# Mutating a nanobody against a DUF1798 protein

The target is a small DUF1798 family protein from Bacillaceae. The site lies on its helices, where charged and polar side chains mingle with hydrophobic ones.

Target sequence: MDKLIGVTDSLLTEAGFMIEEYKRRRESGEKGDFYRDVKPYADKVKSLNDQWRSLSEEWVATSRPKHLHLPQISNTYDNIEMLSVHCFFPESSYNRFISHYQSVSYVLGTQLHELRKD

Starting binder, a nanobody of 124 residues: DVQLVESGGGLVQPGGSLRLSCAASGFTISTRTLGWFRQAPGKEREFIGAINGLTGITYYAVSEKGRFTISRDNSKNTLYLQMNSLRPEDTAVYYCAARKRGGLLRTPGTYDYWGQGTLVTVSS

Structure prediction before any mutation:
């Protein structure tokens, strides 16, 4: 359980970095470089995201939490992947980025609350 | 139950170095993101950097690149801030902080647990 807690907290931290990076680039207009910025970051997030999905699927299957189900895990995984790339591009849709960020933050936050109550 | 206690502050000359410690209790530092902030007189709390508890990956304020290093010792449940090439404008009370839940990384309001702070004075 400590590993799932740590990975969930880590992805919440990355979500916070992503929204701050997006806002900074949206203000400056500076696009990220695919090879220097985007790929190294997205690969790092993917490693955490893969671990999170695997551990979360096992947790849902065994603990059957009331507020979290497999479709939310799958959707959150996809949103994290998209955010990890789109945060580097000021032309990414503001409303879509914020919506995905809020969804990710809600699911991970809810999960972390459940995990820390056990 | 969660407590953070900073130490290692003091008086140091410009160009000097100082290492701050943050002893954590009530949680294992590998399960939370921890941050360092500072507050100079008359100013709001300023983000210095953060560390991902699980991976050990660090994030720094753009203005602090290359001078400050965040590290940790999991066996002592302790977070560190190594400060080099100190300047008078680094004079501040330094805080460590921990998150109960997520949010904006660089924003003090998203950190739920704070130490009492340790004063760093950089003066000739």
């Amino acid at each position: 359980m400590d590993k799932l807690i740590g990975v969930t907290d880590s992805l919440l931290t990355e979500a916070g970095f992503m929204i701050e990076e997006y806002k900074r680039r949206r203000e400056s207009g500076e696009k990220g470089d695919f090879y220097r910025d985007v790929k190294p970051y997205a690969d790092k997030v993917k490693s955490l995201n893969d671990q999170w999905r695997s551990l979360s699927e096992e947790w849902v299957a065994t603990s059957r939490p009331k507020h979290l189900h497999l479709p939310q895990i799958s959707n959150t995984y996809d949103n994290i992947e998209m955010l990890s790339v789109h945060c580097f591009f000021p032309e990414s849709s503001y409303n879509r980025f914020i919506s995905h960020y809020q969804s990710v933050s809600y699911v991970l936050g809810t999960q972390l609350h459940e995990l820390r109550k056990d | 139950d969660v407590q953070l206690v900073e130490s290692g502050g003091g008086l140091v000359q410009p160009g000097g170095s100082l290492r701050l410690s943050c002893a954590a209790s009530g949680f294992t530092i590998s399960t939370r993101t921890l941050g360092w902030f500072r507050q100079a007189p008359g100013k709001e709390r300023e983000f210095i950097g953060a560390i991902n508890g699980l991976t050990g990956i660090t994030y720094y304020a753009v203005s602090e690149k290359g001078r400050f290093t965040i590290s940790r010792d999991n066996s002592k449940n302790t977070l560190y801030l190594q400060m080099n090439s100190l300047r008078p404008e680094d004079t501040a009370v330094y805080y460590c902080a921990a998150r109960k839940r997520g949010g904006l990384l660089r924003t003090p309001g998203t950190y739920d647990y704070w130490g009492q702070g340790t004063l760093v004075t950089v003066s000739s």

All structures and outcomes here are computed rather than measured, with each mutation judged by how a model rates the predicted interface. Numbering is sequential along each chain and follows no antibody scheme.

The starting nanobody uses all three binding loops: CDR1 meets target D9, T13 and R116, CDR2 spreads from target G6 to F17 and across to K44 and L48, and CDR3 reaches target F17, E20 and R116. Each step mutates the best design so far, called the template.

## L54N/T107N

What happens with asparagine at both position 54 in CDR2 and position 107 in CDR3? The predicted effect of L54N/T107N is neutral, so the template stays.

Binder L54 rests against target G6 and V7. N54 keeps G6, loses V7 and hydrogen bonds to target S10, perhaps an even trade. Position 107 makes no lasting contact either way. Elsewhere, binder T31 and Y59 gain packing, while R106 loses its backbone hydrogen bond to target E20.

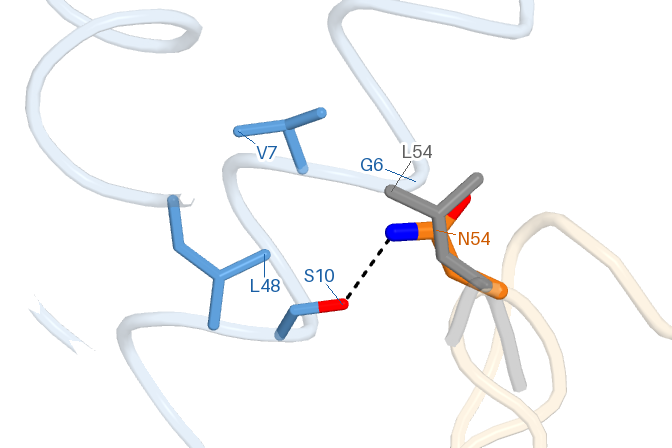
L54N beside target G6, V7, S10 and L48, with the old side chain gray, the new one orange and target residues blue. Here and below, any dashes link polar atoms that lie close in one sampled model; the text goes by what most predictions agree on, which may be fewer bonds.

## L104I

Does it matter where this CDR3 side chain branches? L104I makes no appreciable predicted difference and is not kept.

Both isomers lie against target E20. The backbones of binder L105 and R106 lose their hydrogen bonds to E20, possibly offset by new packing of binder T31 on target I5 and binder L105 on target T13.

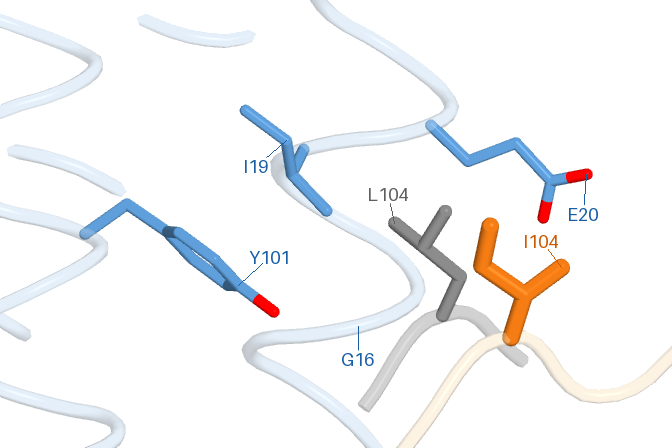
L104I near target G16, I19, E20 and Y101.

## Y59G

Can CDR2 do without this tyrosine? The predicted effect of Y59G is negative.

Binder Y59 hydrogen bonds to target E14 and leans on target F17, a pairing that suits an aromatic ring with a polar tip. Glycine offers neither, which may explain why the variant cannot be placed reliably on the target.

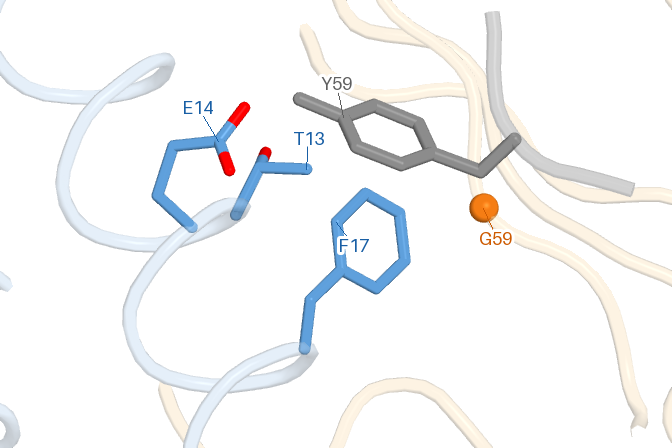
Y59G with target T13, E14 and F17.

## I57W/L105H

How do rings fare in place of aliphatic side chains in CDR2 and CDR3? For I57W/L105H, the prediction is negative.

Binder I57 touches target K44, while binder L105 sits against target F17 and bonds to E20 through its backbone. The variant's position is uncertain. Tryptophan may be too bulky or histidine too polar, but their effects cannot be separated.

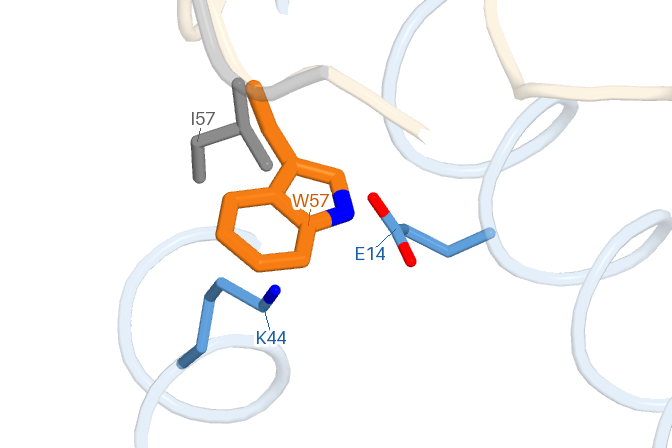
I57W, laid onto the earlier design's pose, near target E14 and K44.

## N52M/L104K

What if CDR2 loses an amide while CDR3 gains a charge? N52M/L104K has a negative predicted effect.

Binder N52 hydrogen bonds to target S10, an interaction methionine is poorly equipped to replace. Lysine at 104 might seem a natural partner for target E20, which L104 touches, but no dependable complex emerges to show such a pairing.

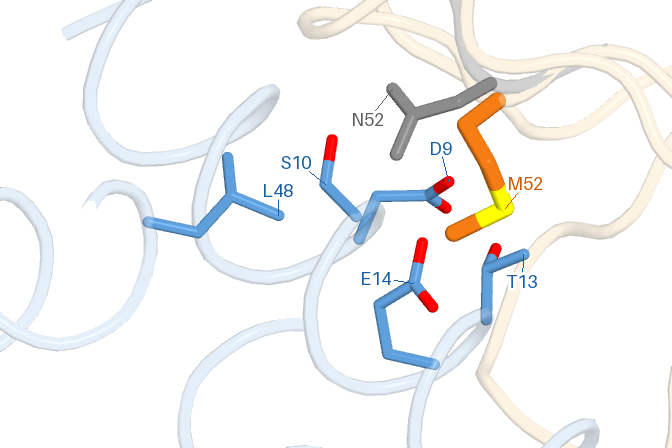
N52M, overlaid on the earlier pose, among target D9, S10, T13, E14 and L48.

## K100E/T110K

What comes of reversing one CDR3 charge and adding another? The predicted effect of K100E/T110K is strongly positive, and this design becomes the template.

Binder E100 keeps the backbone hydrogen bond that K100 makes to target R116, and position 110 has no stable contact before or after. The gains appear nearby: binder R101 now packs against target L112, and the backbone of binder G102 bonds to target D9. Replacing a positive charge near R116 may let the loop settle, though neither mutation is tested alone.

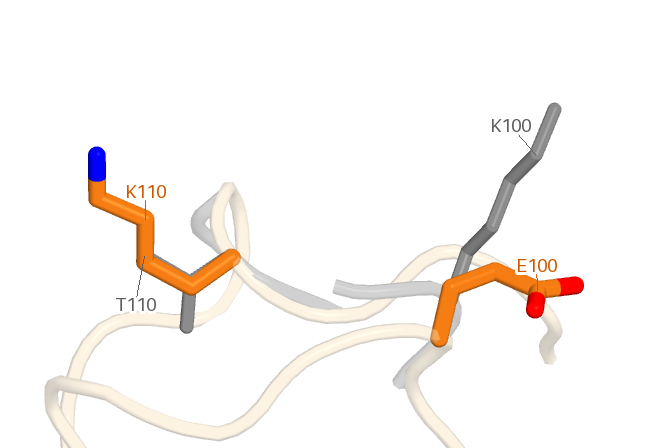
K100E/T110K, with the old binder laid onto the new pose and no target residue close enough to draw.

## L105F/R106S

How does CDR3 respond when one residue grows and its neighbor shrinks? L105F/R106S is strongly negative in the prediction.

In the template, binder L105 meets target F17, and the backbones of both L105 and R106 bond to target E20. The variant docks differently, with F105 against target G6 and S106 bonded to target D2. The original pair probably helps orient the nanobody.

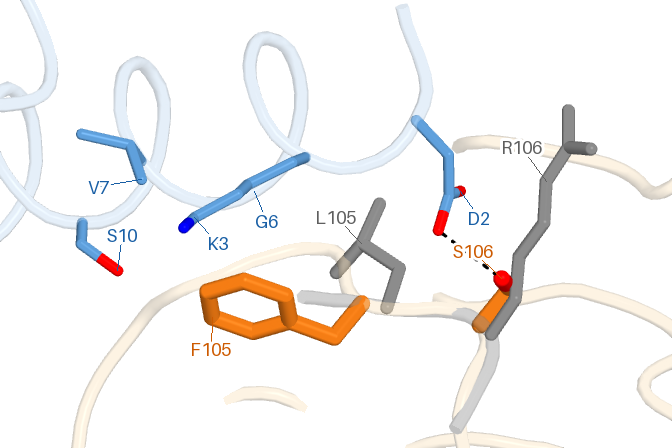
L105F/R106S, with the old binder laid onto the new pose, near target D2, K3, G6, V7 and S10.

## L105D

Can an acid stand in for this leucine? L105D has a large negative predicted effect.

Aspartate would remove hydrophobic contact with target F17 and bring a negative charge toward target E20. Either could explain why the model finds no convincing placement.

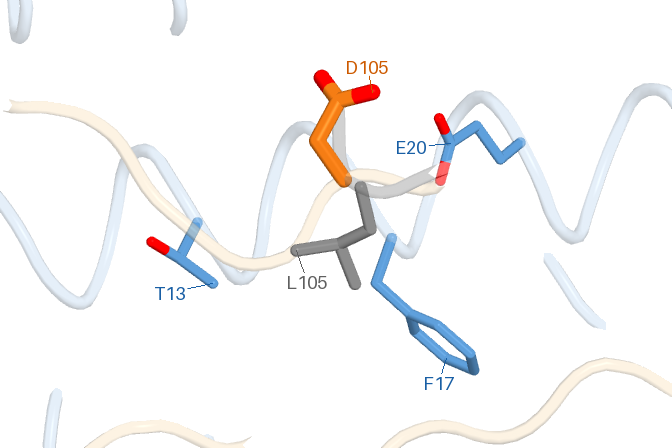
L105D, superimposed on the earlier pose, beside target T13, F17 and E20.

## R101L

What does leucine do in place of this CDR3 arginine? The prediction for R101L is sharply negative.

Binder R101 lies against target L112, so a hydrophobic replacement looks reasonable, yet the docking becomes uncertain. Arginine's reach may matter, or its charge in the neighborhood of target D9. The packing contact alone does not explain the result.

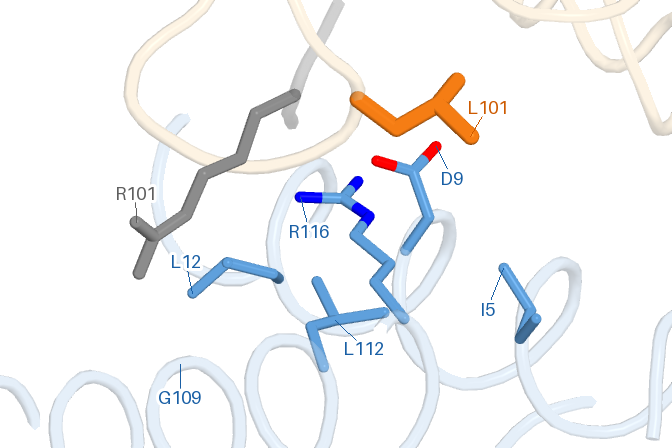
R101L among target I5, D9, L12, G109, L112 and R116.

## T33N

Are two small polar residues interchangeable in CDR1? With T33N, the predicted effect is strongly negative.

Binder N33 retains threonine's hydrogen bond to target T13 and also presses against it. Binder L104 and L105 gain contact with target G16 and T13, respectively, while binder N52 loses packing on target S10. These modest shifts do not account for so large a drop.

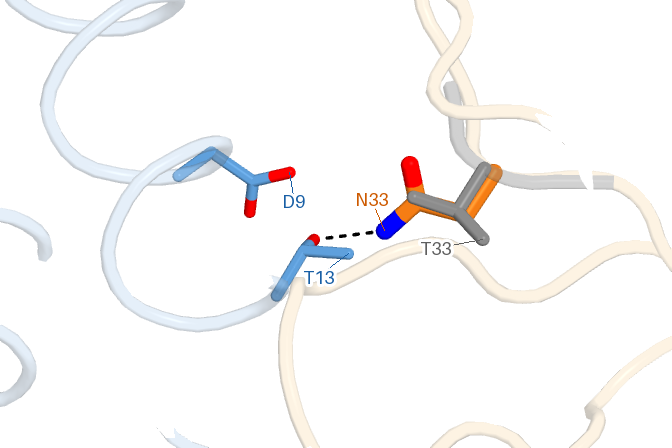
T33N beside target D9 and T13.

## G103Q

What follows when a CDR3 glycine acquires a side chain? G103Q brings a large negative predicted effect.

Binder G103 only grazes target L12, T13 and G16, and the variant has no well-defined position. Glutamine may not fit so close to the helix, or the loop may need backbone angles that favor glycine.

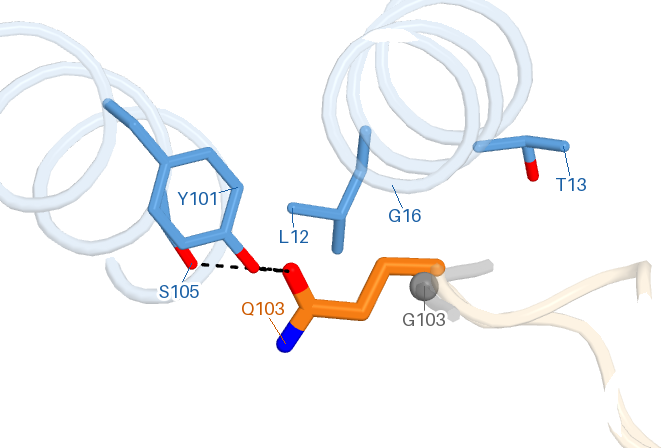
G103Q near target L12, T13, G16, Y101 and S105.

## L104Y

How does tyrosine compare with leucine at 104? The predicted effect of L104Y is strongly negative.

Binder Y104 keeps the contact with target E20, reaches I19 and K23, and hydrogen bonds to K23. Binder T31, T33 and E100 also gain contacts. However, binder N52 loses its packing on target T13 and its bond to E14, and binder L54 leaves target S10. Those CDR2 losses may outweigh everything gained.

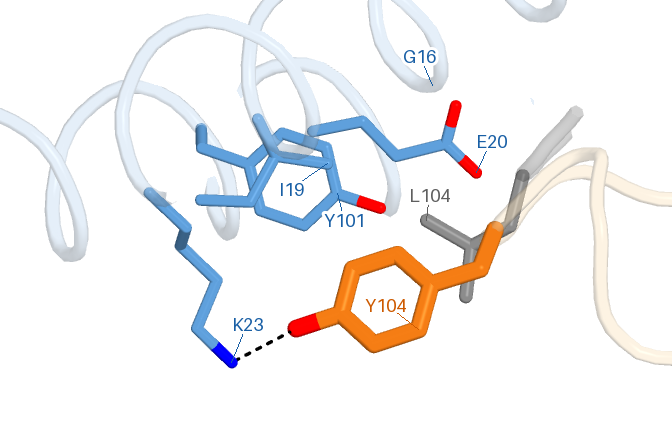
L104Y with target G16, I19, E20, K23 and Y101.

## R106I

What if position 106 trades its charge for a branched hydrocarbon? R106I comes out strongly negative in the prediction.

Binder R106 lies along target E20 and bonds to it through the backbone, but also sits near the positive target R24. Isoleucine would relieve that repulsion, yet yields no reliable complex. Attraction to E20, or arginine's long flexible shape, may count for more.

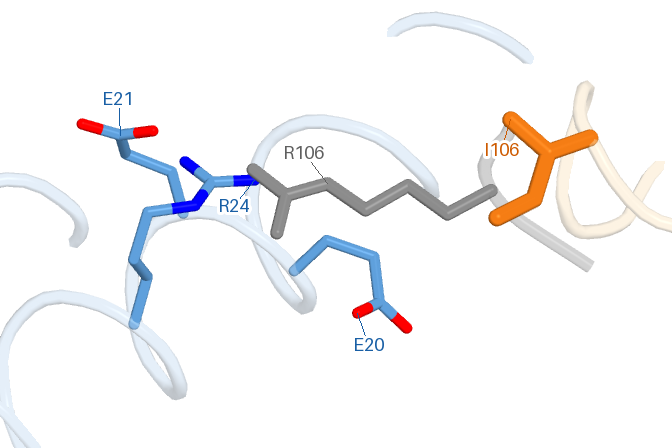
R106I beside target E20, E21 and R24.

## R32D/L54I

What does a CDR1 charge reversal do alongside an isomer swap in CDR2? Together, R32D/L54I has a large negative predicted effect.

Binder R32 is close to target R116, so aspartate looks attractive, but the variant's placement is unresolved. Isoleucine may fit target G6, V7 and S10 less well than leucine, or R32 may have a role its contacts do not reveal.

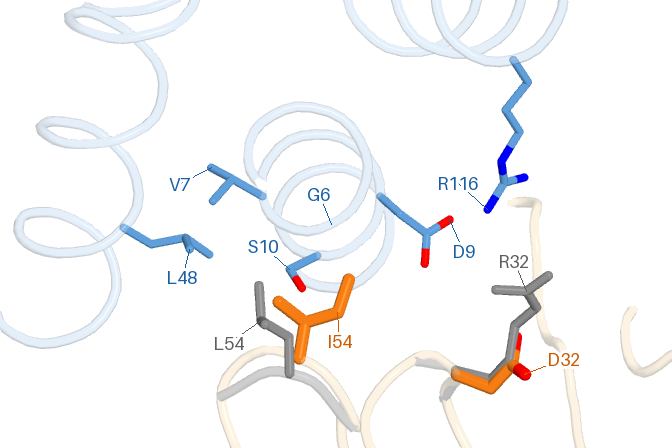
R32D/L54I, laid onto the earlier pose, with target G6, V7, D9, S10, L48 and R116.

## T33A/G103K

What results from trimming position 33 while lengthening 103? The prediction for T33A/G103K is heavily negative.

Alanine cannot make binder T33's side-chain hydrogen bond to target T13, and lysine may crowd target L12, T13 and G16. No trustworthy arrangement appears. This agrees with the single mutations at these positions, without showing which matters more.

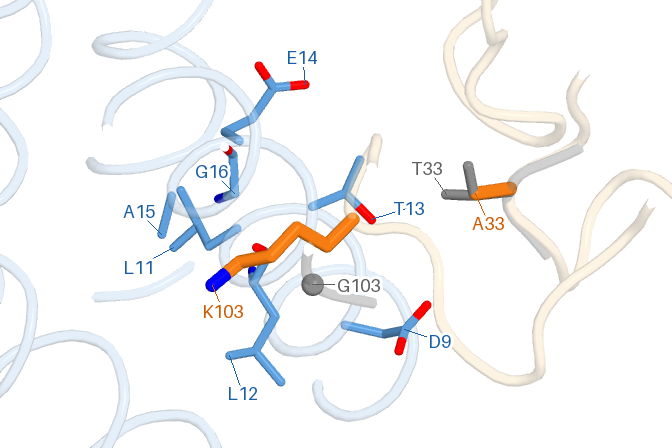
T33A/G103K, overlaid on the earlier pose, along target D9 and L11 through G16.

## L54A/L105I

Can other nonpolar residues replace these two leucines? The predicted effect of L54A/L105I is strongly negative.

Alanine would reach less of target G6, V7 and S10, while isoleucine would present a different shape to target F17. The model cannot settle on a complex, suggesting that hydrophobic character alone is insufficient at one or both positions.

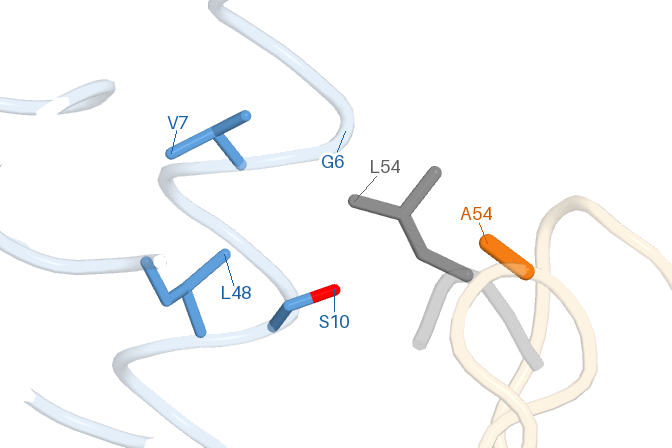
L54A, superimposed on the earlier pose, near target G6, V7, S10 and L48.

## L54M

How does an unbranched side chain fare at 54? L54M has a positive predicted effect and joins K100E/T110K in the template.

Binder M54 preserves leucine's contacts with target G6, V7 and S10 and extends to target L48. Methionine's length and flexibility probably let it fill this largely nonpolar patch more completely.

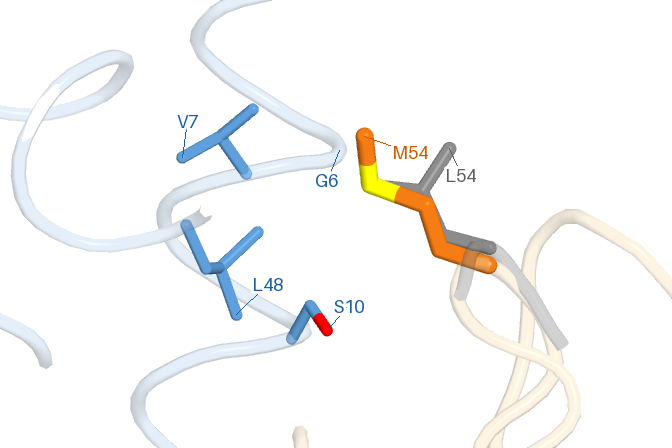
L54M with target G6, V7, S10 and L48.

## N52Y/E100K

What happens when 52 becomes aromatic and 100 returns to lysine? For N52Y/E100K, the predicted effect is strongly negative, and the template stands.

Binder N52 nestles against target S10 and T13 and hydrogen bonds to S10 and E14, an arrangement tyrosine probably disrupts. K100 would restore a positive charge near target R116, the partner of that position's backbone. The variant cannot be positioned with confidence, and either mutation could be responsible.

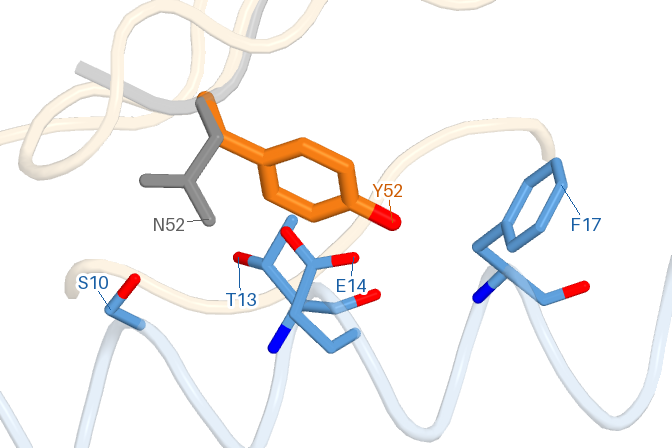
N52Y, laid onto the earlier pose, beside target S10, T13, E14 and F17.

## The design and its interface

The best design overall carries L54M/K100E/T110K. Its predicted improvement over the start is large, although confidence in the modelled interface is only moderate.

Final sequence: DVQLVESGGGLVQPGGSLRLSCAASGFTISTRTLGWFRQAPGKEREFIGAINGMTGITYYAVSEKGRFTISRDNSKNTLYLQMNSLRPEDTAVYYCAARERGGLLRTPGKYDYWGQGTLVTVSS

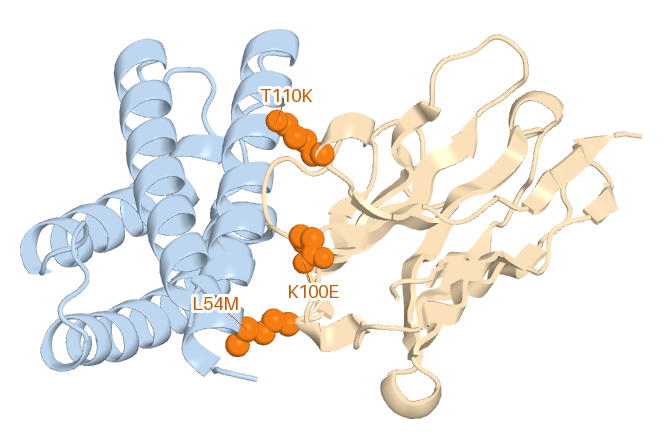
The whole final complex, with the target pale blue, the binder pale orange and side chains that differ from the start as orange spheres.

In CDR1 and CDR2, the predictions favor a precise polar match to target S10, T13 and E14: threonine at binder position 33, a compact amide at 52, and tyrosine at 59, which also meets target F17. At 54 they prefer a long, flexible hydrophobic side chain that reaches target L48.

In CDR3, they favor glutamate at 100 together with lysine at 110, arginine at 101 against target L12 and L112, and glycines at 102 and 103, the first bonding to target D9. A medium aliphatic residue suits 104, while leucine at 105 and arginine at 106 hold the loop against target F17 and E20.

The predictions discourage stripping the ring from 59, adding bulk at 103, placing tyrosine at 104 or an acid at 105, and making 101 or 106 hydrophobic. Extra contacts alone are a poor guide: the favored designs add theirs while keeping CDR2 on target S10 and E14 and CDR3 on target F17 and E20.